# Designing a minibinder against a Streptomyces dithiol-disulfide isomerase

The target is a dithiol-disulfide isomerase from Streptomyces.

Target sequence: MRRPRRRVEIVADLVCVHGYLGFTRFLRAARRYRDGGGEVVTVFRPYQLRPDASAAGEPLFEEHKRDRGEAFARAVAADTSIGAADGLELNFGRAVFTNTFDAHLLLSRASAQGKGERMAERLFRAYFTDGLHIADAETLRRLAGEVGVAMGDPGDPGALGDERGRERLRAELDRVRRLGLPSVPAFRFEDGPVLVGEDAASEERFHAALEG

Starting binder sequence: SARRRRLARLLLQAARDFAYMRIGGGPFDRLLQEALAENGGEDDFDLDDYLEKVRRRVRSRRSIEAFLRFLAGYFPDDPEVQAAVERGLRRVR

Modelled complex:
């Protein structure tokens, strides 16, 4: 019997650790479903935890210290356990915190080319593991090239989206904010549940939702 | 004592911060609030009693270990916390 095609909207920010962990576990469940003959279509919808953050970049340690205090910043920077069960190396001590608008532009462009999952994984890893500045135009162009996402000529405003593309992203960010989601990441199954919180951190919950 | 009250307040913040960073971290904050309520608040707080409540009530040993290591990083210069973390880690392993 043929398994149904599933459409899942993923609402996440690229500097959200819960987003990376949830996405990773979701992709495992999706792979399992696909291996069983099912089809999963992912749709990325943008969310910014810090829409007013500077695009200049700063050590995440300094942002954490400013936001929640030095004890917090030290505890997070020393934590090697988050992501370990998923085979991920999260290098909080090397992360460069920054505005994520342009990274979401790239993800949107990649999604339109059928490369959203690979681009999302690469952007998450760039931020959390590689310590790369994901608002830096040259970095984003390099990452797009690694995934095979067409960007246009280097240095053009169109390489990170023309003004129309930027305006569409602003409108979509506003629409997502107005959804009133209880938390992010959120995994919205078209004919199924909306998984948030602990459910959005569970490979088994993702599997159950895919199976319907 | 004043020291116990200060530790209790800092641990509340640490548990909230842990829950902020980690899905599934909420029980540590809730159990801390229960422990504080049981004996009339911060003046009677005992870290080992709280961590024993955590051991009994939180099913995930991996989560308990992660929380204890987070506390060690949060309080690097507090020998009482470091000793309690060490004791807790031995009981999880």
């Amino acid at each position: 019997m043929r398994r149904p095609r599933r459409r899942v909207e993923i609402v996440a920010d690229l500097v959200c650790v819960h987003g990376y962990l949830g996405f990773t576990r979701f992709l495992r469940a999706a792979r399992r479903y696909r291996d069983g003959g099912g089809e999963v279509v992912t749709v990325f919808r943008p969310y910014q935890l810090r829409p007013d953050a500077s695009a200049a970049g700063e050590p995440l340690f300094e942002e954490h210290k400013r936001d929640r205090g030095e004890a917090f910043a030290r505890a997070v920077a020393a934590d090697t356990s988050i992501g370990a069960a998923d085979g991920l190396e999260l290098n909080f001590g090397r992360a460069v915190f920054t505005n994520t608008f342009d990274a979401h532009l790239l993800l949107s462009r990649a999604s339109a080319q059928g490369k959203g999952e690979r681009m999302a994984e690469r952007l998450f890893r760039a931020y959390f593991t590689d310590g790369l500045h994901i608002a830096d135009a040259e970095t984003l162009r390099r990452l797009a090239g690694e995934v095979g996402v067409a960007m246009g000529d280097p240095g053009d405003p169109g390489a990170l989206g023309d003004e129309r593309g930027r305006e569409r992203l602003r409108a979509e960010l506003d629409r997502v904010r107005r959804l009133g989601l209880p938390s992010v990441p959120a995994f919205r199954f078209e004919d199924g549940p909306v998984l948030v919180g602990e459910d959005a951190a569970s490979e088994e919950r993702f599997h159950a939702a895919l199976e319907g | 004592s004043a020291r116990r009250r200060r530790l209790a307040r800092l641990l509340l913040q640490a548990a909230r911060d842990f829950a902020y960073m980690r899905i599934g971290g909420g029980p540590f904050d809730r159990l801390l609030q229960e422990a504080l309520a049981e004996n009339g608040g911060e003046d009677d707080f005992d870290l080992d009693d709280y961590l024993e409540k955590v051991r009994r009530r939180v099913r995930s040993r991996r989560s308990i270990e992660a929380f204890l290591r987070f506390l060690a990083g949060y309080f690097p210069d507090d020998p009482e916390v470091q000793a309690a973390v060490e004791r807790g880690l031995r009981r999880v392993r």

All structures and binding outcomes described here are computed, not measured.

## Helix 1, the loop after it and their neighbours

The starting binder serves as the first template. Candidate 1 mutates its Arg22 to Leu and Phe70 to Leu. Arg22, in the loop after helix 1, forms a salt bridge with target Asp79, hydrogen-bonds to Ser81 and rests against Ile82. Phe70, in helix 4, lies on target Ala75. By the model's reckoning, this variant is a weaker binder than the template. It has no reliable docked position. Leucine offers neither polar bonds nor an aromatic face, and either loss could be responsible.

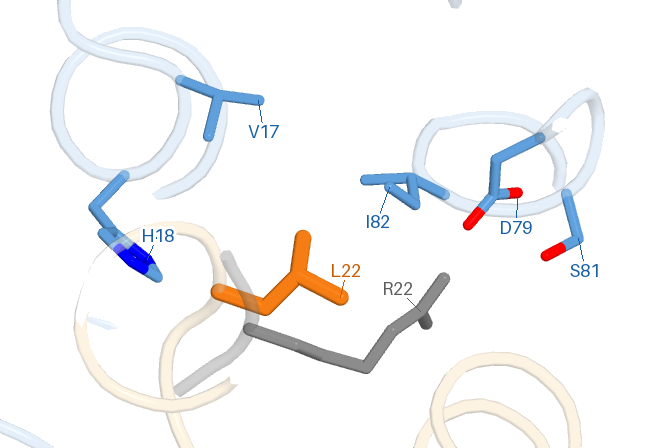
Arg22 to Leu near target Asp79, Ser81 and Ile82, with the old side chain gray, the new one orange and target residues blue. The close-ups each come from a single predicted structure, whose polar contacts are dashed; the text goes by what most predictions agree on, which may be fewer bonds.

Candidate 2 mutates Tyr20 to Val in helix 1. The tyrosine leans on target Arg68 and Phe72 and makes a backbone hydrogen bond to His18. Following this mutation, the modelled complex is less stable. Its arrangement is uncertain, but a short, branched valine probably cannot cover the same surface, and it is also a poor helix former.

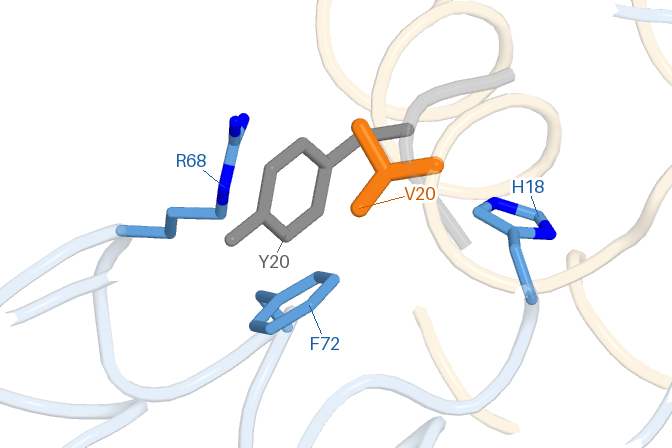
Tyr20 to Val, with target His18, Arg68 and Phe72.

Candidate 3 pairs Arg22 to Lys with Phe70 to Tyr, altering the contacts with target Asp79, Ser81 and Ile82 and with Ala75. Predicted binding drops. No dependable pose emerges. Lysine keeps the charge but lacks arginine's flat hydrogen-bonding group, while tyrosine brings a hydroxyl to a nonpolar contact. Their effects cannot be separated.

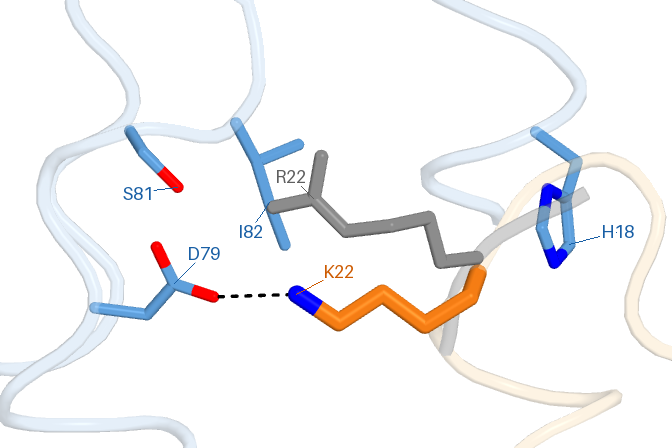
Arg22 to Lys, with target His18, Asp79, Ser81 and Ile82.

Candidate 4 combines Arg22 to Lys with Pro76 to Val. The arginine is the partner of target Asp79 and Ser81, while the proline, in the loop after helix 4, only grazes target Arg74. Introducing the pair decreases the computed affinity. The binder's placement is again unresolved. Both lysine variants fare poorly, which suggests that positive charge alone is insufficient at position 22, although neither tests lysine by itself.

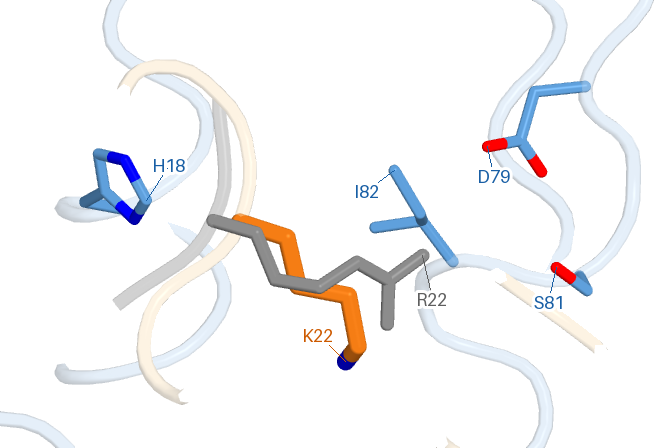
Arg22 to Lys beside target Asp79, Ser81 and Ile82.

Candidate 5 mutates Arg16 to Met and Phe70 to Met. Arg16, in helix 1, brushes target Arg68, and Phe70 sits against target Ala75. The model rates this variant a weaker binder than the template. It settles on no clear pose. Flexible methionine may be a poor substitute for a rigid ring, though removing the charge at position 16 could also contribute.

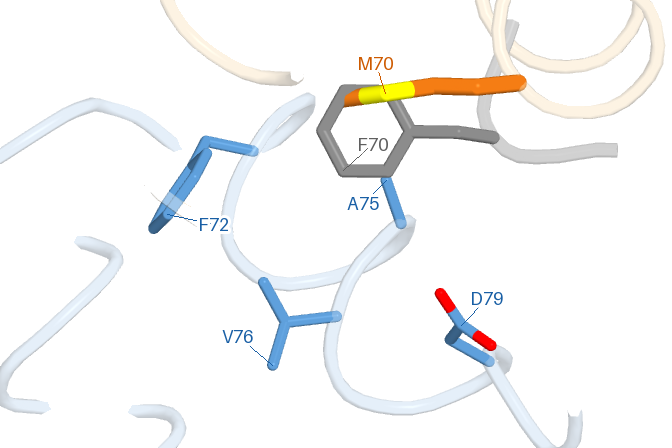
Phe70 to Met, with target Phe72, Ala75, Val76 and Asp79.

## The face of helix 4

Candidate 6 mutates the binder's Tyr74 to Arg. This helix 4 ring lies across target Ala71, Phe72 and Ala75. With the mutation, the predicted complex is less stable. The new contacts cannot be assigned with confidence. A charged side chain probably suits this nonpolar patch poorly, and the nearby target Arg68 may repel it.

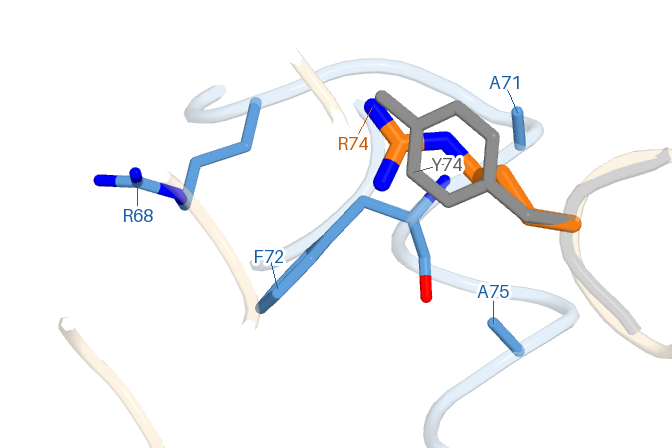
Binder Tyr74 to Arg, laid onto the template's pose, with target Arg68, Ala71, Phe72 and Ala75.

Candidate 7 mutates Phe70, whose target contact is Ala75, to Trp. Predicted binding rises sharply. Tryptophan keeps Ala75 and also reaches target Phe72 and Val76. Its larger fused ring appears to fill a hydrophobic surface that phenylalanine covers only partly, and that leucine, methionine and tyrosine would also struggle to span. This candidate becomes the template.

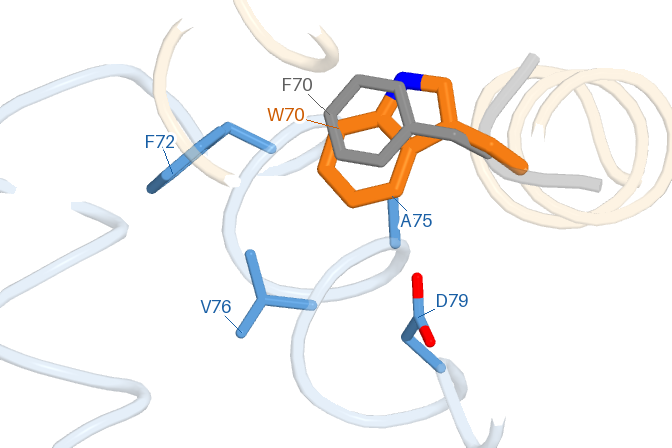
Phe70 to Trp, with target Phe72, Ala75, Val76 and Asp79.

Candidate 8 mutates Ala66 to Gly in helix 4, where the alanine makes only glancing contact with target Ser81. The mutation greatly decreases the computed affinity. Glycine has no lasting contact with the target, but so small a loss hardly explains the result. A plausible cause is that glycine loosens the helix one turn before Trp70.

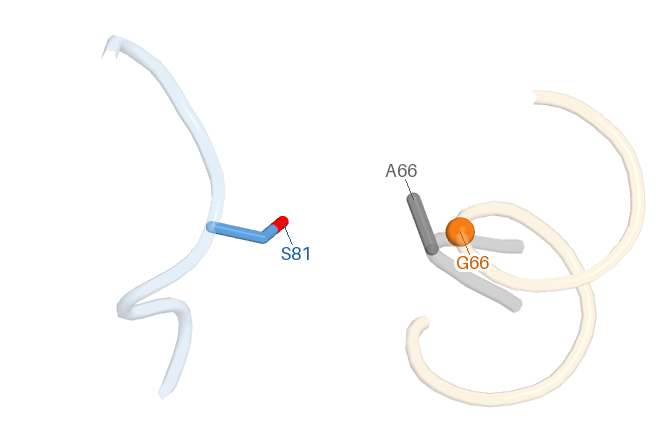
Ala66 to Gly, with target Ser81.

## Position 22 and the periphery

Candidate 9 mutates Arg22 to His. In the current template, the arginine hydrogen-bonds to target Ser81 but no longer holds Asp79 or Ile82. By the model's reckoning, the histidine variant is the stronger binder. His22 hydrogen-bonds to both Asp79 and Ser81 and nestles against Ile82. A compact ring with polar nitrogens seems to suit this mixed site, and it has less flexibility to lose on binding. His22 is carried forward.

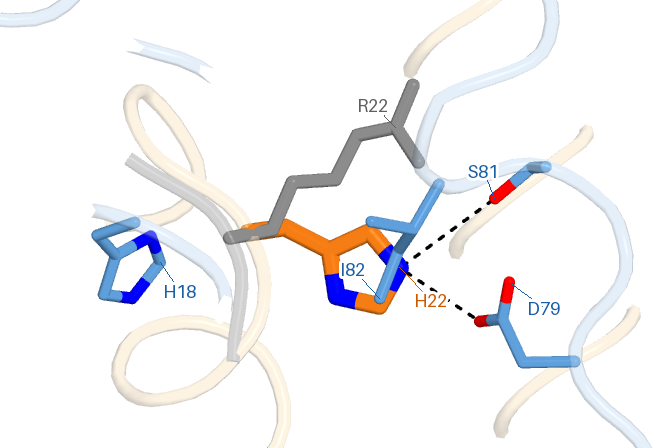
Arg22 to His, with target His18, Asp79, Ser81 and Ile82.

Candidate 10 mutates Gly88 to Ala in helix 5, a position with no persistent target contact. Following the mutation, the modelled complex is less stable. Alanine does not engage the target either, so the contacts offer no explanation. The added methyl group might crowd the binder's own core.

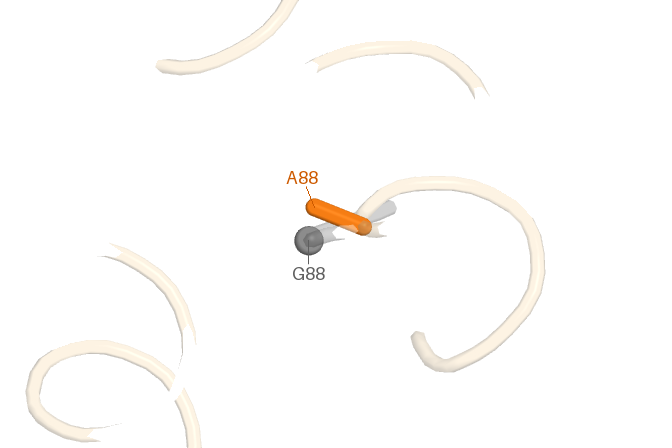
Gly88 to Ala, with no target residue close enough to be drawn.

Candidate 11 mutates His22 to Asn, replacing the ring that bonds to target Asp79 and Ser81 and touches Ile82. Predicted binding drops. Asparagine retains the Ile82 contact but forms neither hydrogen bond. Polarity alone is evidently not enough, and the site probably requires histidine's particular reach and geometry. The template keeps His22.

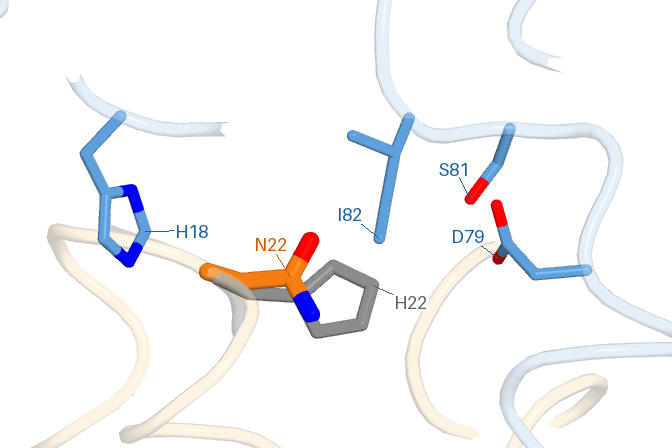
His22 to Asn, with target His18, Asp79, Ser81 and Ile82.

Candidate 12 mutates Pro27 to Val and Gly73 to Ala. Pro27, in helix 2, has no steady partner on the target, while Gly73, in helix 4, skims target Arg74 and Ala75. Together the mutations increase the computed affinity. Val27 stays clear of the target, whereas Ala73 sits against Ala75 and makes a backbone hydrogen bond to target Arg74. Alanine may both fill a gap and stiffen the helix, but Val27 could act through the fold, so neither earns sole credit. Both enter the template.

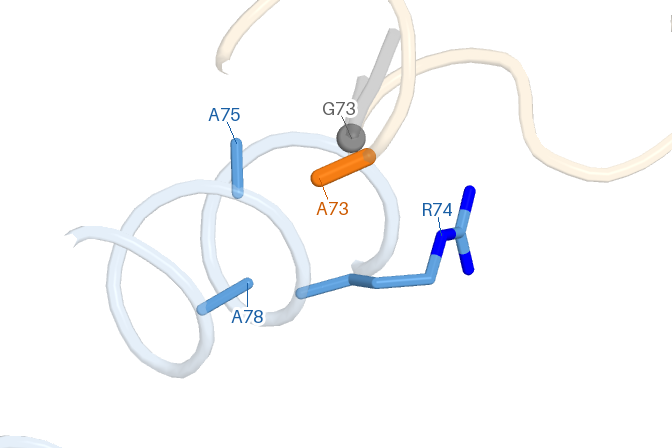
Gly73 to Ala, with target Arg74, Ala75 and Ala78.

## The aromatic contacts and the loop after helix 4

Candidate 13 mutates the binder's Tyr74 to Gln. The tyrosine covers target Ala71, Phe72 and Ala75, and now also makes a backbone hydrogen bond to the target's Arg74. The model judges this variant a much weaker binder than the template. No trustworthy pose is found. Since neutral glutamine, like arginine, fares poorly here, the missing aromatic surface is a likelier common cause than charge.

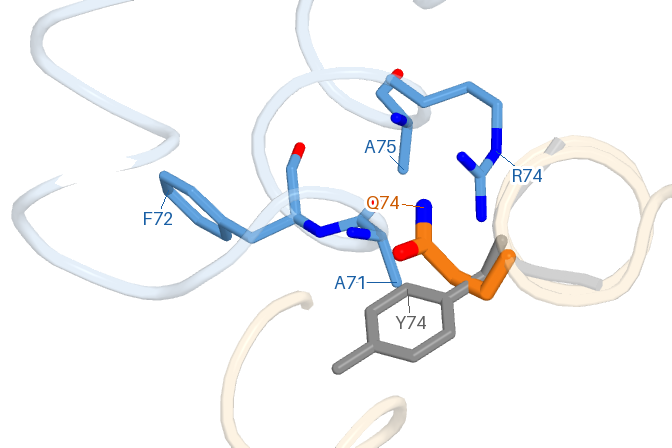
Binder Tyr74 to Gln, laid onto the template's pose, with target Ala71, Phe72, Arg74 and Ala75.

Candidate 14 mutates Trp70 to Glu, replacing the ring that spans target Phe72, Ala75 and Val76. The predicted complex is far less stable. Its geometry is left undetermined. Glutamate probably leaves the hydrophobic patch uncovered, and it would bring a negative charge near target Asp79.

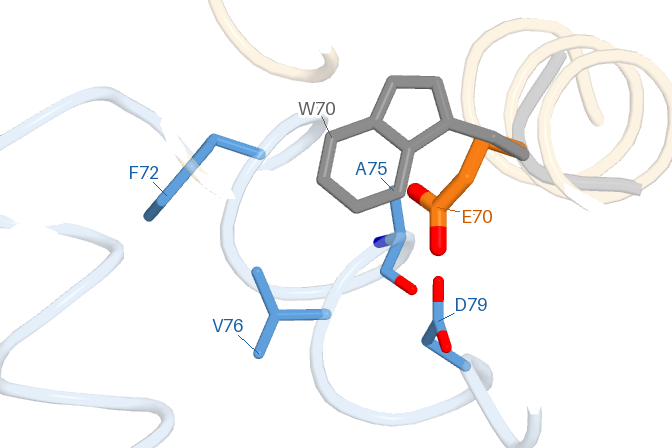
Trp70 to Glu, laid onto the template's pose, with target Phe72, Ala75, Val76 and Asp79.

Candidate 15 mutates Pro76 to Asn. In the template, this loop proline rests against target Arg74. Predicted binding stays about level. Asparagine preserves the contact and adds a hydrogen bond to the same arginine. At what is probably an exposed edge, that bond may simply replace one with water. The template keeps Pro76.

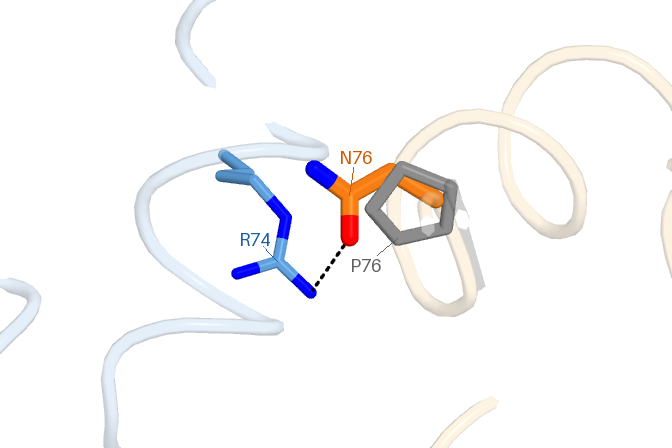
Pro76 to Asn, with target Arg74.

Candidate 16 mutates Pro76, again in contact with target Arg74, to Asp. The computed affinity is essentially unchanged. Aspartate lies against the arginine and forms a salt bridge with it, but the cost of shedding water and losing proline's rigidity may cancel the attraction. Pro76 stays.

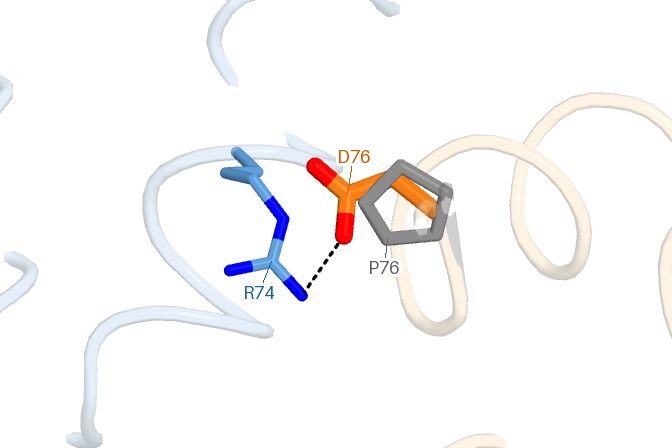
Pro76 to Asp, with target Arg74.

Candidate 17 mutates the binder's Tyr20 to Ala and Tyr74 to Lys. Tyr20 contacts target His18, Arg68 and Phe72, while Tyr74 contacts target Ala71, Phe72, Arg74 and Ala75. By the model's reckoning, the variant is a far weaker binder than the template. It cannot be placed reliably on the target. The blame cannot be divided, but removing both rings from around target Phe72 is a likely cause, consistent with the single mutations at each position.

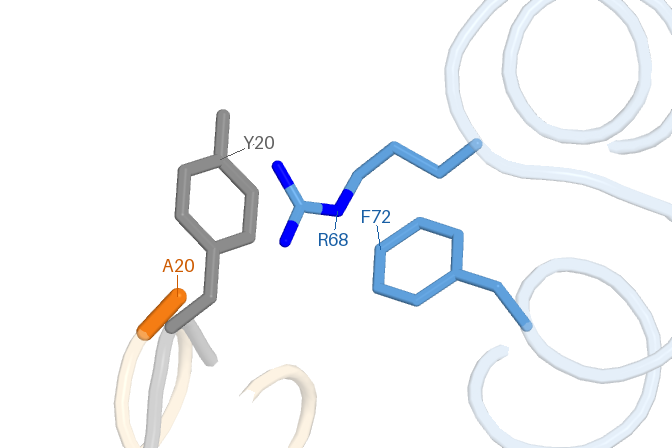
Tyr20 to Ala, laid onto the template's pose, with target Arg68 and Phe72.

## What the target wants from a binder

The best design is candidate 12, which carries Arg22 to His, Pro27 to Val, Phe70 to Trp and Gly73 to Ala. It is predicted to bind far better than the starting design, and its interface is modelled with confidence.

Final binder sequence: SARRRRLARLLLQAARDFAYMHIGGGVFDRLLQEALAENGGEDDFDLDDYLEKVRRRVRSRRSIEAFLRWLAAYFPDDPEVQAAVERGLRRVR

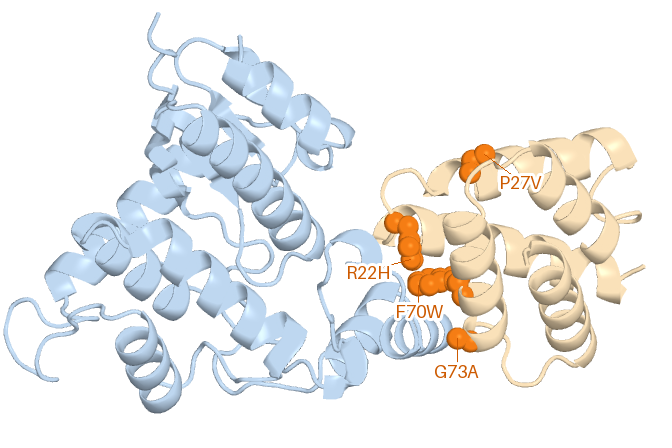
The final complex, with the target pale blue, the binder pale orange and the side chains that differ from the start shown as orange spheres.

The predictions favor large aromatic side chains around target Phe72 and its neighbours Ala71, Ala75 and Val76. On the binder, that means Tyr20, Tyr74 and Trp70, with tryptophan supplying the largest predicted gain. Binder Met21 joins this hydrophobic cluster and extends it to target Ile82 and Phe92. Binder Asp17 forms a salt bridge with target Arg68, and Ile23 lies against target His18, Glu198 and Ala201. These supporting residues were never mutated, so their importance is inferred from contacts alone.

At binder position 22, the predictions favor histidine, which can bond to target Asp79 and Ser81 while touching Ile82. They also favor alanine over glycine in helix 4, clearly at position 66 and more tentatively at 73, where it was tested only with Val27. Position 76 accepts proline, asparagine or aspartate, with no predicted reward for the added polar bonds to target Arg74.

The changes to avoid, on these predictions, are small or flexible polar replacements for the aromatic residues, asparagine at position 22, and glycine at 66. Gly88 is also best retained over alanine, even though it lies away from the interface.